# A minibinder against a DUF3990 domain-containing protein

A surface built largely of strands and loops poses a mixed chemical problem: a partner must cover nonpolar side chains while leaving the charged groups among them solvated or paired. Such a site lies on the DUF3990 domain-containing protein from Poribacteria bacterium.

Target sequence: MYLYHGSKQSFPTLKKRQAHAPPGRPPEEALDAIYLTPDFLFAFACAARPPGTSDMDLIKRLISFDNPDQFDPDETVYIYFVDLTKISDDKKIYIDPWQVAVTENEIIPDKVETYKAGDLWKYYRLVDNWD

Starting binder: GKITPEELKRYLAVVLETAKIFFAVKLGSEDKDINVELEYDPKTKIVTAREVNHGNYFTVDLDKGTAKIYN

Backbone model:
């Protein structure tokens, strides 16, 4: 059973870092933590999205970008796999079905897979307007 | 916007798979051992996903694409 972390950066280990969230978001989204997800495709979108804000519907697999011109489909993205059994229950904060904040200082991933950011379009549709 | 019956079937399948994985992670179980019941309210477009053995649940708003967990 895996949890996932997506990034444009290659890391030997995942280290907790201070997260930032817009004003008004739950405080659990702005912890000093390692953020993981049980949803591989959510981790993928987080890694592949361009700078700025992206909005997602994780049921319909729809995505929008504030800065679509900055999306680079040839960019390499890394998906880190973390075995659930490595994480003590008291180190996990469940925010929603897609977000788990892990308060460990450091996690050694069990494996890393690499992809092109353009593979995003195998799974998501880009939208301009949220009907 | 209206959700067609075909779209709804696809969305409910995604919620079911999301719930099996989420509850497997939360309970420290394998997803094949997780039984989930879905309830859909067509008036509100809210899906309730409930893990049968422990009663844990979350809701998904299909219009907003958001979820809320309950302990």

All structures and binding outcomes here were predicted from models, and none was measured.

The starting binder laid its first helix across target I59, W98, Y94 and M1, while its third and fourth strands met target P97. Each variant was made from, and compared with, the best design so far, called the parent.

## Y11→R

Binder Y11, in the first helix, rested against target I59 and K60. With arginine there, predicted affinity fell, and no reliable pose emerged. Losing the ring and bringing a positive charge near the target lysine may both have contributed.

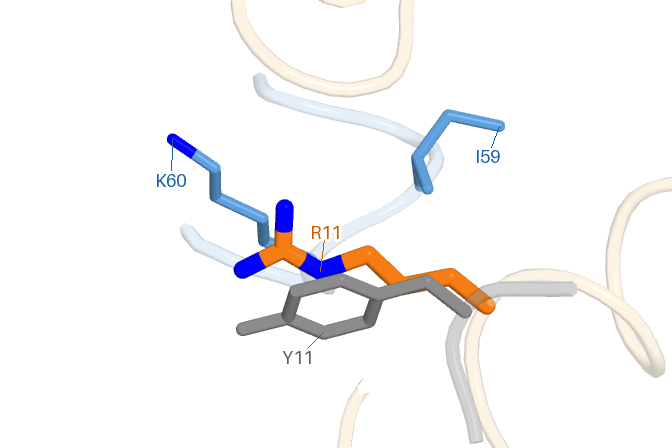
Y11→R beside target I59 and K60, with the old side chain gray, the new one orange and target residues blue. The close-ups each come from a single predicted structure, whose polar contacts are dashed; the text follows the consensus of the predictions, so the two can differ.

## D31→I/D63→I

Of these binder loop aspartates, D31 lay against target M1 and D63 had no steady partner. The predicted effect was positive, and the variant became the parent. I31 only grazed target M1, I63 brushed target D57 and K60, and binder L62 lost its packing against target I59. These contacts hardly explain the gain. Removing a negative charge near target D57 may have helped, but neither substitution was tested alone.

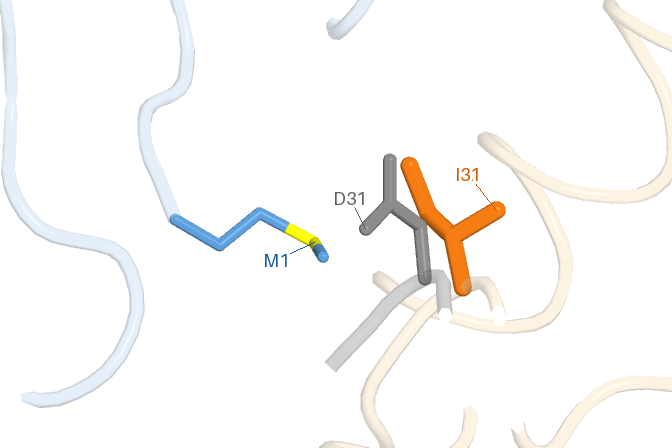
D31→I beside target M1.

## A19→G/G65→S

Binder A19, in the helix, made no lasting target contact, while G65, in the fourth strand, lightly touched target D57, L58 and W98. Predicted affinity fell sharply, and the binder could not be placed with confidence. Glycine may have destabilized the helix, although its effect could not be separated from that of the serine.

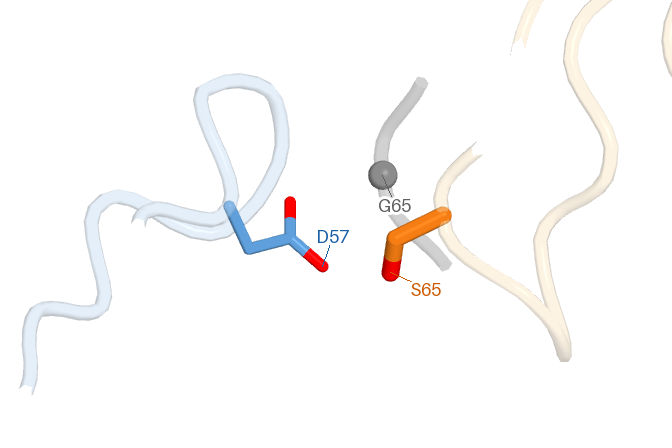
G65→S near target D57, with the variant laid onto the parent's pose.

## V14→I

Binder V14 met target I59 from the helix. Adding a methylene group had a negative predicted effect. Isoleucine kept that contact, and binder I31 settled against target M1, so the contacts offer no clear cause. The space may simply have suited valine better.

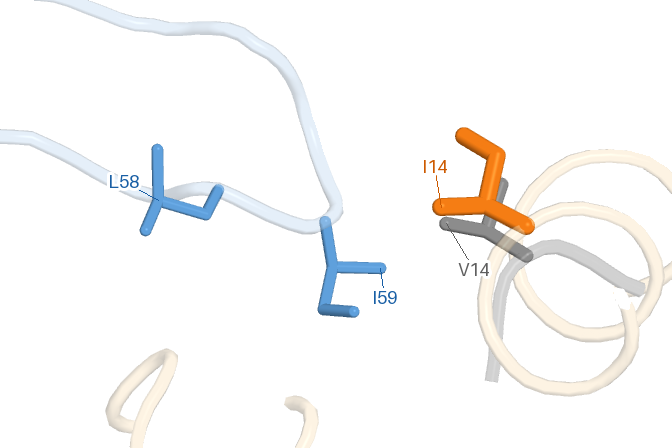
V14→I beside target L58 and I59.

## I69→W

In the binder's fourth strand, I69 lay along target Y94, I95, D96 and P97. Predicted affinity fell steeply with tryptophan. The indole only skimmed target I95 and D96, although binder F22 gained packing against target D96 and binder I31 against target M1. A broad, rigid ring probably could not follow this stretch as closely as isoleucine did.

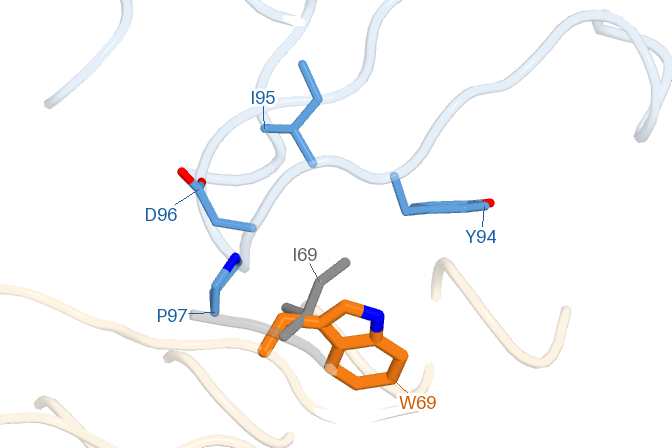
I69→W with target Y94, I95, D96 and P97.

## Y11→F

This substitution removed the hydroxyl from the binder ring that contacted target I59 and K60. The predicted effect was negative. Phenylalanine retained both partners, leaving the loss unexplained by packing. The hydroxyl may have suited the polar surroundings of the lysine, though no hydrogen bond from it was identified.

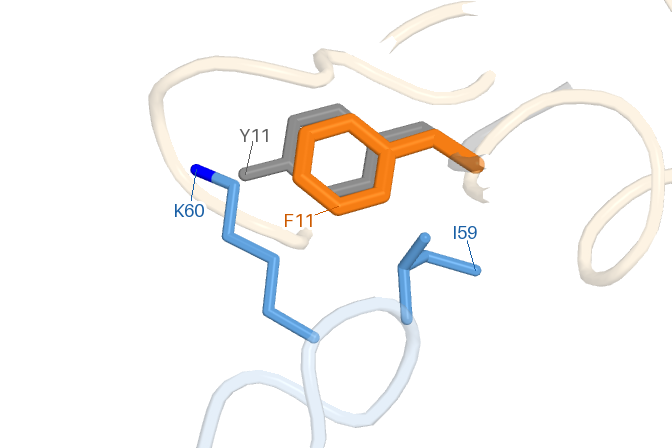
Y11→F beside target I59 and K60.

## A67→L

Binder A67, in the fourth strand, sat against target P97 and W98. With leucine, predicted affinity was essentially unchanged, and the parent was kept. The pose shifted: L67 met target F42 and L58 and formed a backbone-to-backbone hydrogen bond with target M56. Binder F22, V25 and I31 also gained interactions, but binder I69 lost its packing against target Y94, I95 and D96. Gains and losses apparently cancelled.

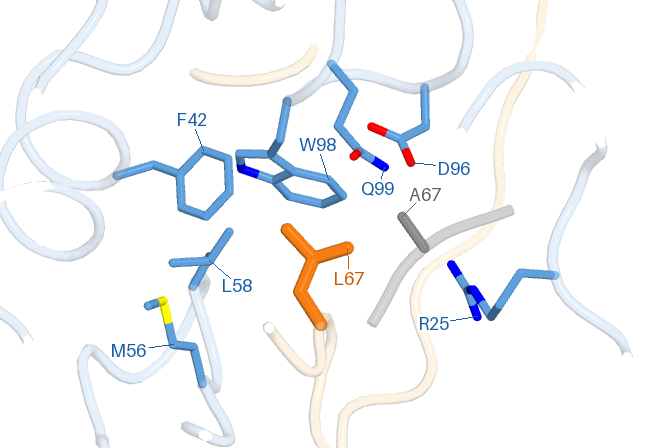
A67→L among target residues including F42, M56, L58 and W98, with the parent laid onto the new pose.

## A24→Y/A67→L

In the parent, helix residue A24 touched target M1, and A67 touched target P97 and W98. Enlarging both had a strongly negative predicted effect and left no dependable pose. Since the leucine alone had been neutral, the likely cause was crowding by the tyrosine, either by itself or in combination with leucine.

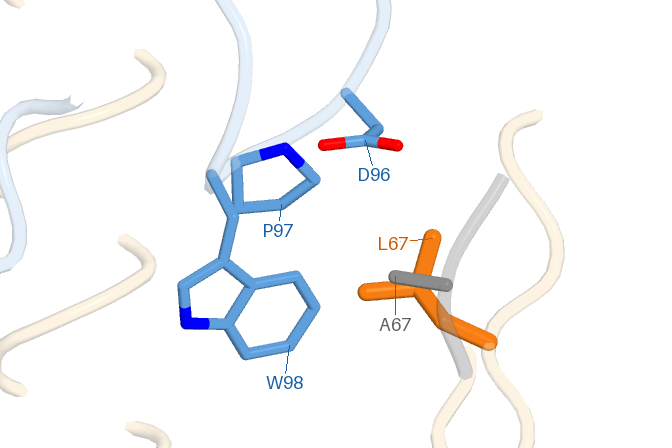
The A67→L substitution of this pair, near target D96, P97 and W98.

## V14→F

Here an aromatic ring replaced the binder valine beside target I59. Predicted affinity fell far below the parent's, and the binding geometry became uncertain. Together with the smaller loss for isoleucine, this suggested a space that tolerated added bulk poorly.

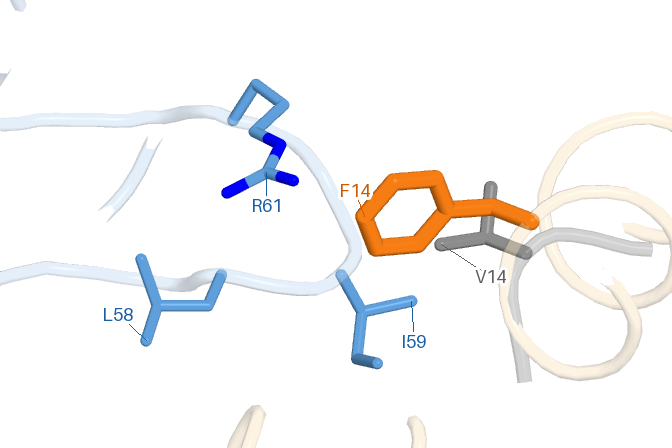
V14→F near target L58, I59 and R61.

## V25→W/K26→I

Binder V25 nestled among target M1, L3 and L84, and its helix neighbor K26 lay against target Y94. The predicted effect was large and negative. Both new residues kept those partners, and W25 also reached target P38 and Y94, but the pose moved. Despite new interactions at binder T18, F22 and T66, binder A24 left target M1 and binder A67 left target P97 and W98. Tryptophan may have wedged the binder out of position, although the pair did not isolate its role.

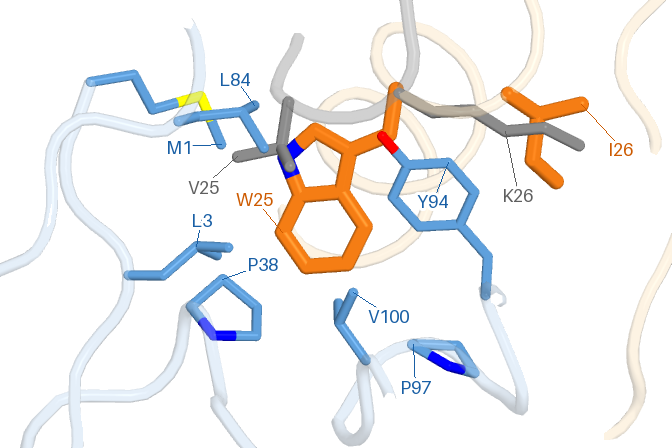
V25→W/K26→I among target residues including M1, L3, P38, L84 and Y94.

## Y11→A

The binder tyrosine covering target I59 and K60 was cut back to a methyl group. Predicted affinity fell greatly. Alanine kept only a glancing contact with target I59. Because arginine and phenylalanine had cost less, reach probably mattered here, with tyrosine offering the best combination of size and polarity.

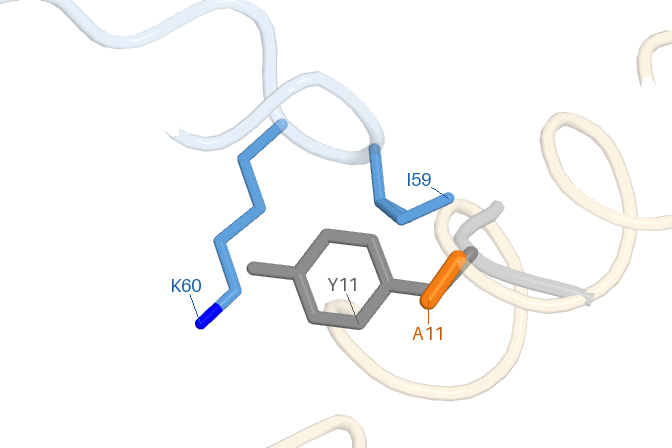
Y11→A beside target I59 and K60.

## G65→H

Lacking a side chain, binder G65 made only faint contact with target D57, L58 and W98. Predicted affinity rose with histidine, and the substitution was carried forward. H65 hydrogen-bonded to target D55 and packed against target D55, D57 and W130. Binder L62 regained target I59, while binder V60 lost it and binder A24 lost target M1. Imidazole likely suited this acidic and aromatic patch by combining a hydrogen-bond donor with a flat packing surface.

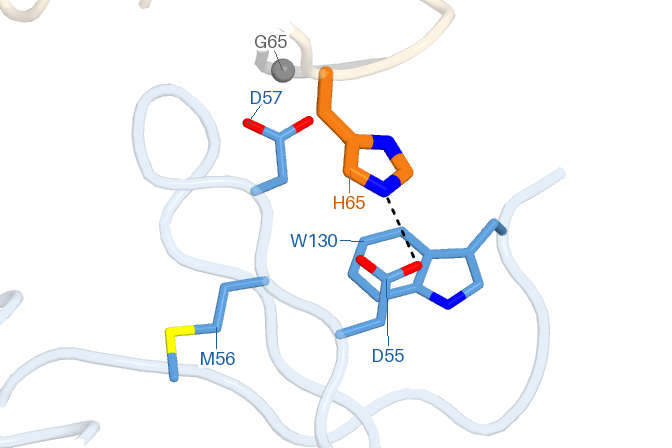
G65→H with target D55, M56, D57 and W130.

## F58→V

From the binder's third strand, F58 pressed against target P97. The predicted effect of valine was strongly negative. It still touched the proline, but the binder shifted. Its helix gained interactions at F22, A24 and V25, while H65 lost its hydrogen bond to target D55 and its packing against target D57, and A67 parted from target P97. The phenyl ring may have held the sheet in position for those contacts.

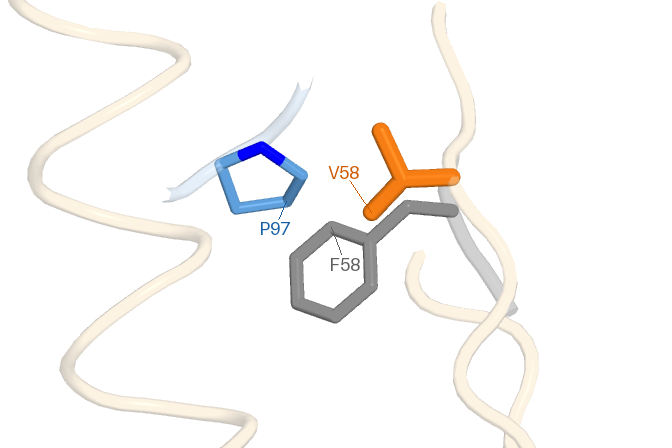
F58→V beside target P97.

## I21→L

Binder I21, in the helix, leaned on target P38. With its isomer leucine, predicted affinity rose, and this variant became the parent. L21 scarcely reached the proline, but binder A24 recovered its contact with target M1. Leucine's greater helix propensity, or an easier seating of the helix, could account for the gain.

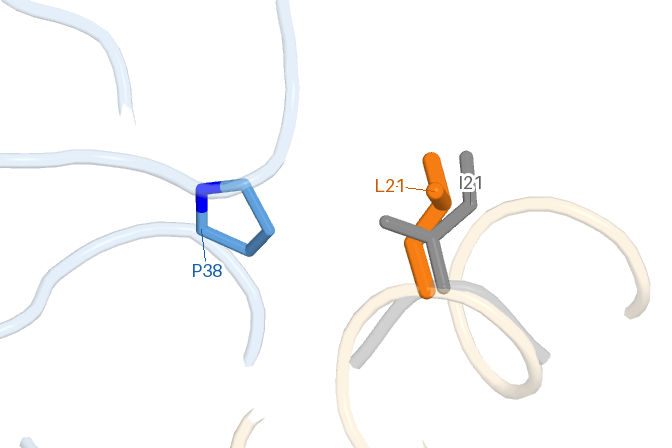
I21→L beside target P38.

## F58→I

The binder ring against target P97 was exchanged for isoleucine. Predicted affinity fell sharply, and no trustworthy pose was obtained. Taken with the valine result, this implied that hydrophobicity alone was insufficient. Aromatic faces pack well against proline rings, and a smaller branched side chain probably could not supply the same support.

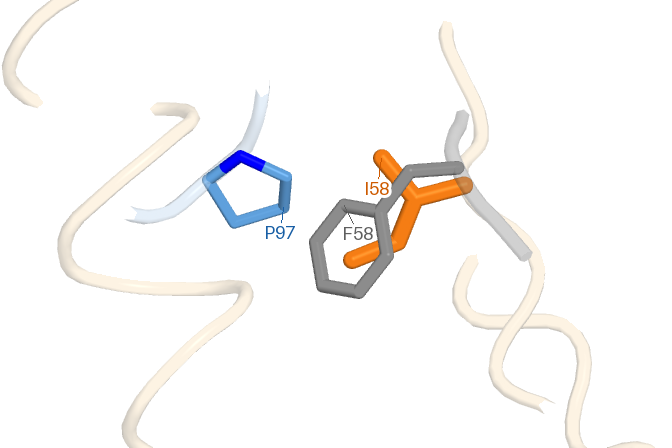
F58→I beside target P97.

## K26→L

Binder K26 lay against the target's Y94. The predicted effect of leucine was neutral, so the parent kept its lysine. L26 preserved the contact, binder V25 also met target Y94, and binder E17 formed a salt bridge with target R61, without net benefit. The position seemed to use the hydrocarbon part of lysine more than its charge.

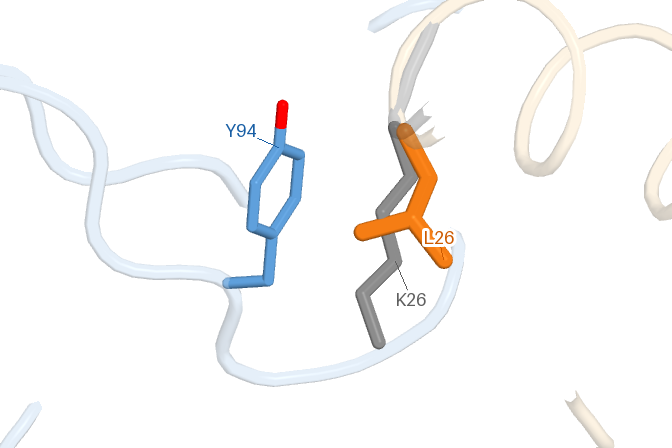
K26→L beside target Y94.

## The final design: I21→L/D31→I/D63→I/G65→H

The best design carried these four substitutions. Its predicted affinity stood far above that of the start, and its interface was modelled with confidence.

Final binder: GKITPEELKRYLAVVLETAKLFFAVKLGSEIKDINVELEYDPKTKIVTAREVNHGNYFTVDLIKHTAKIYN

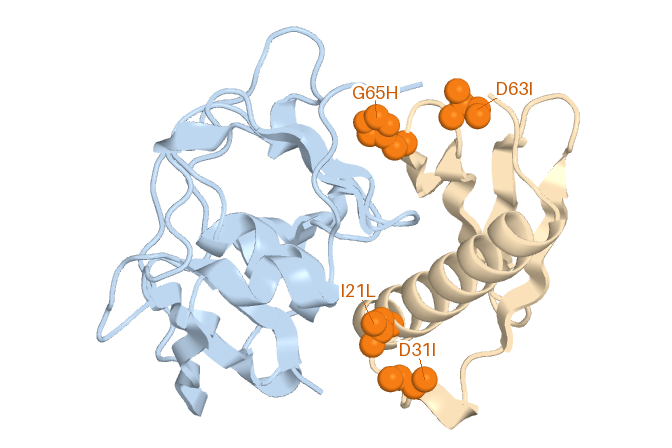
The final complex, with the target pale blue, the binder pale orange and the side chains changed from the start as orange spheres.

## What this target wants from a binder

The predictions favored close nonpolar packing in three regions. Binder Y11, V14, V15 and L62 surrounded target I59, with a backbone hydrogen bond from L62 to target K60. Binder T18, F22, K26, F58, A67 and I69 covered the target stretch from Y94 to W98. Binder A24 and V25 met target M1, with V25 extending to target L3 and L84. Beside these regions, binder H65 supplied a hydrogen bond to target D55 and packing against target W130.

Among the binder residues compared, the models preferred tyrosine at 11, phenylalanine at 58, compact aliphatic residues at 14 and 69, histidine at 65 and leucine at 21. Isoleucines at 31 and 63 were favored as a pair, and leucine was tolerated at either 26 or 67.

The predictions argued against replacing the rings at binder positions 11 and 58 or enlarging 14 and 69. Paired substitutions also cast doubt on large aromatics at 24 and 25 and on glycine within the helix. Added contacts brought no predicted gain when they came with a shifted pose that gave up existing packing along target Y94 to W98.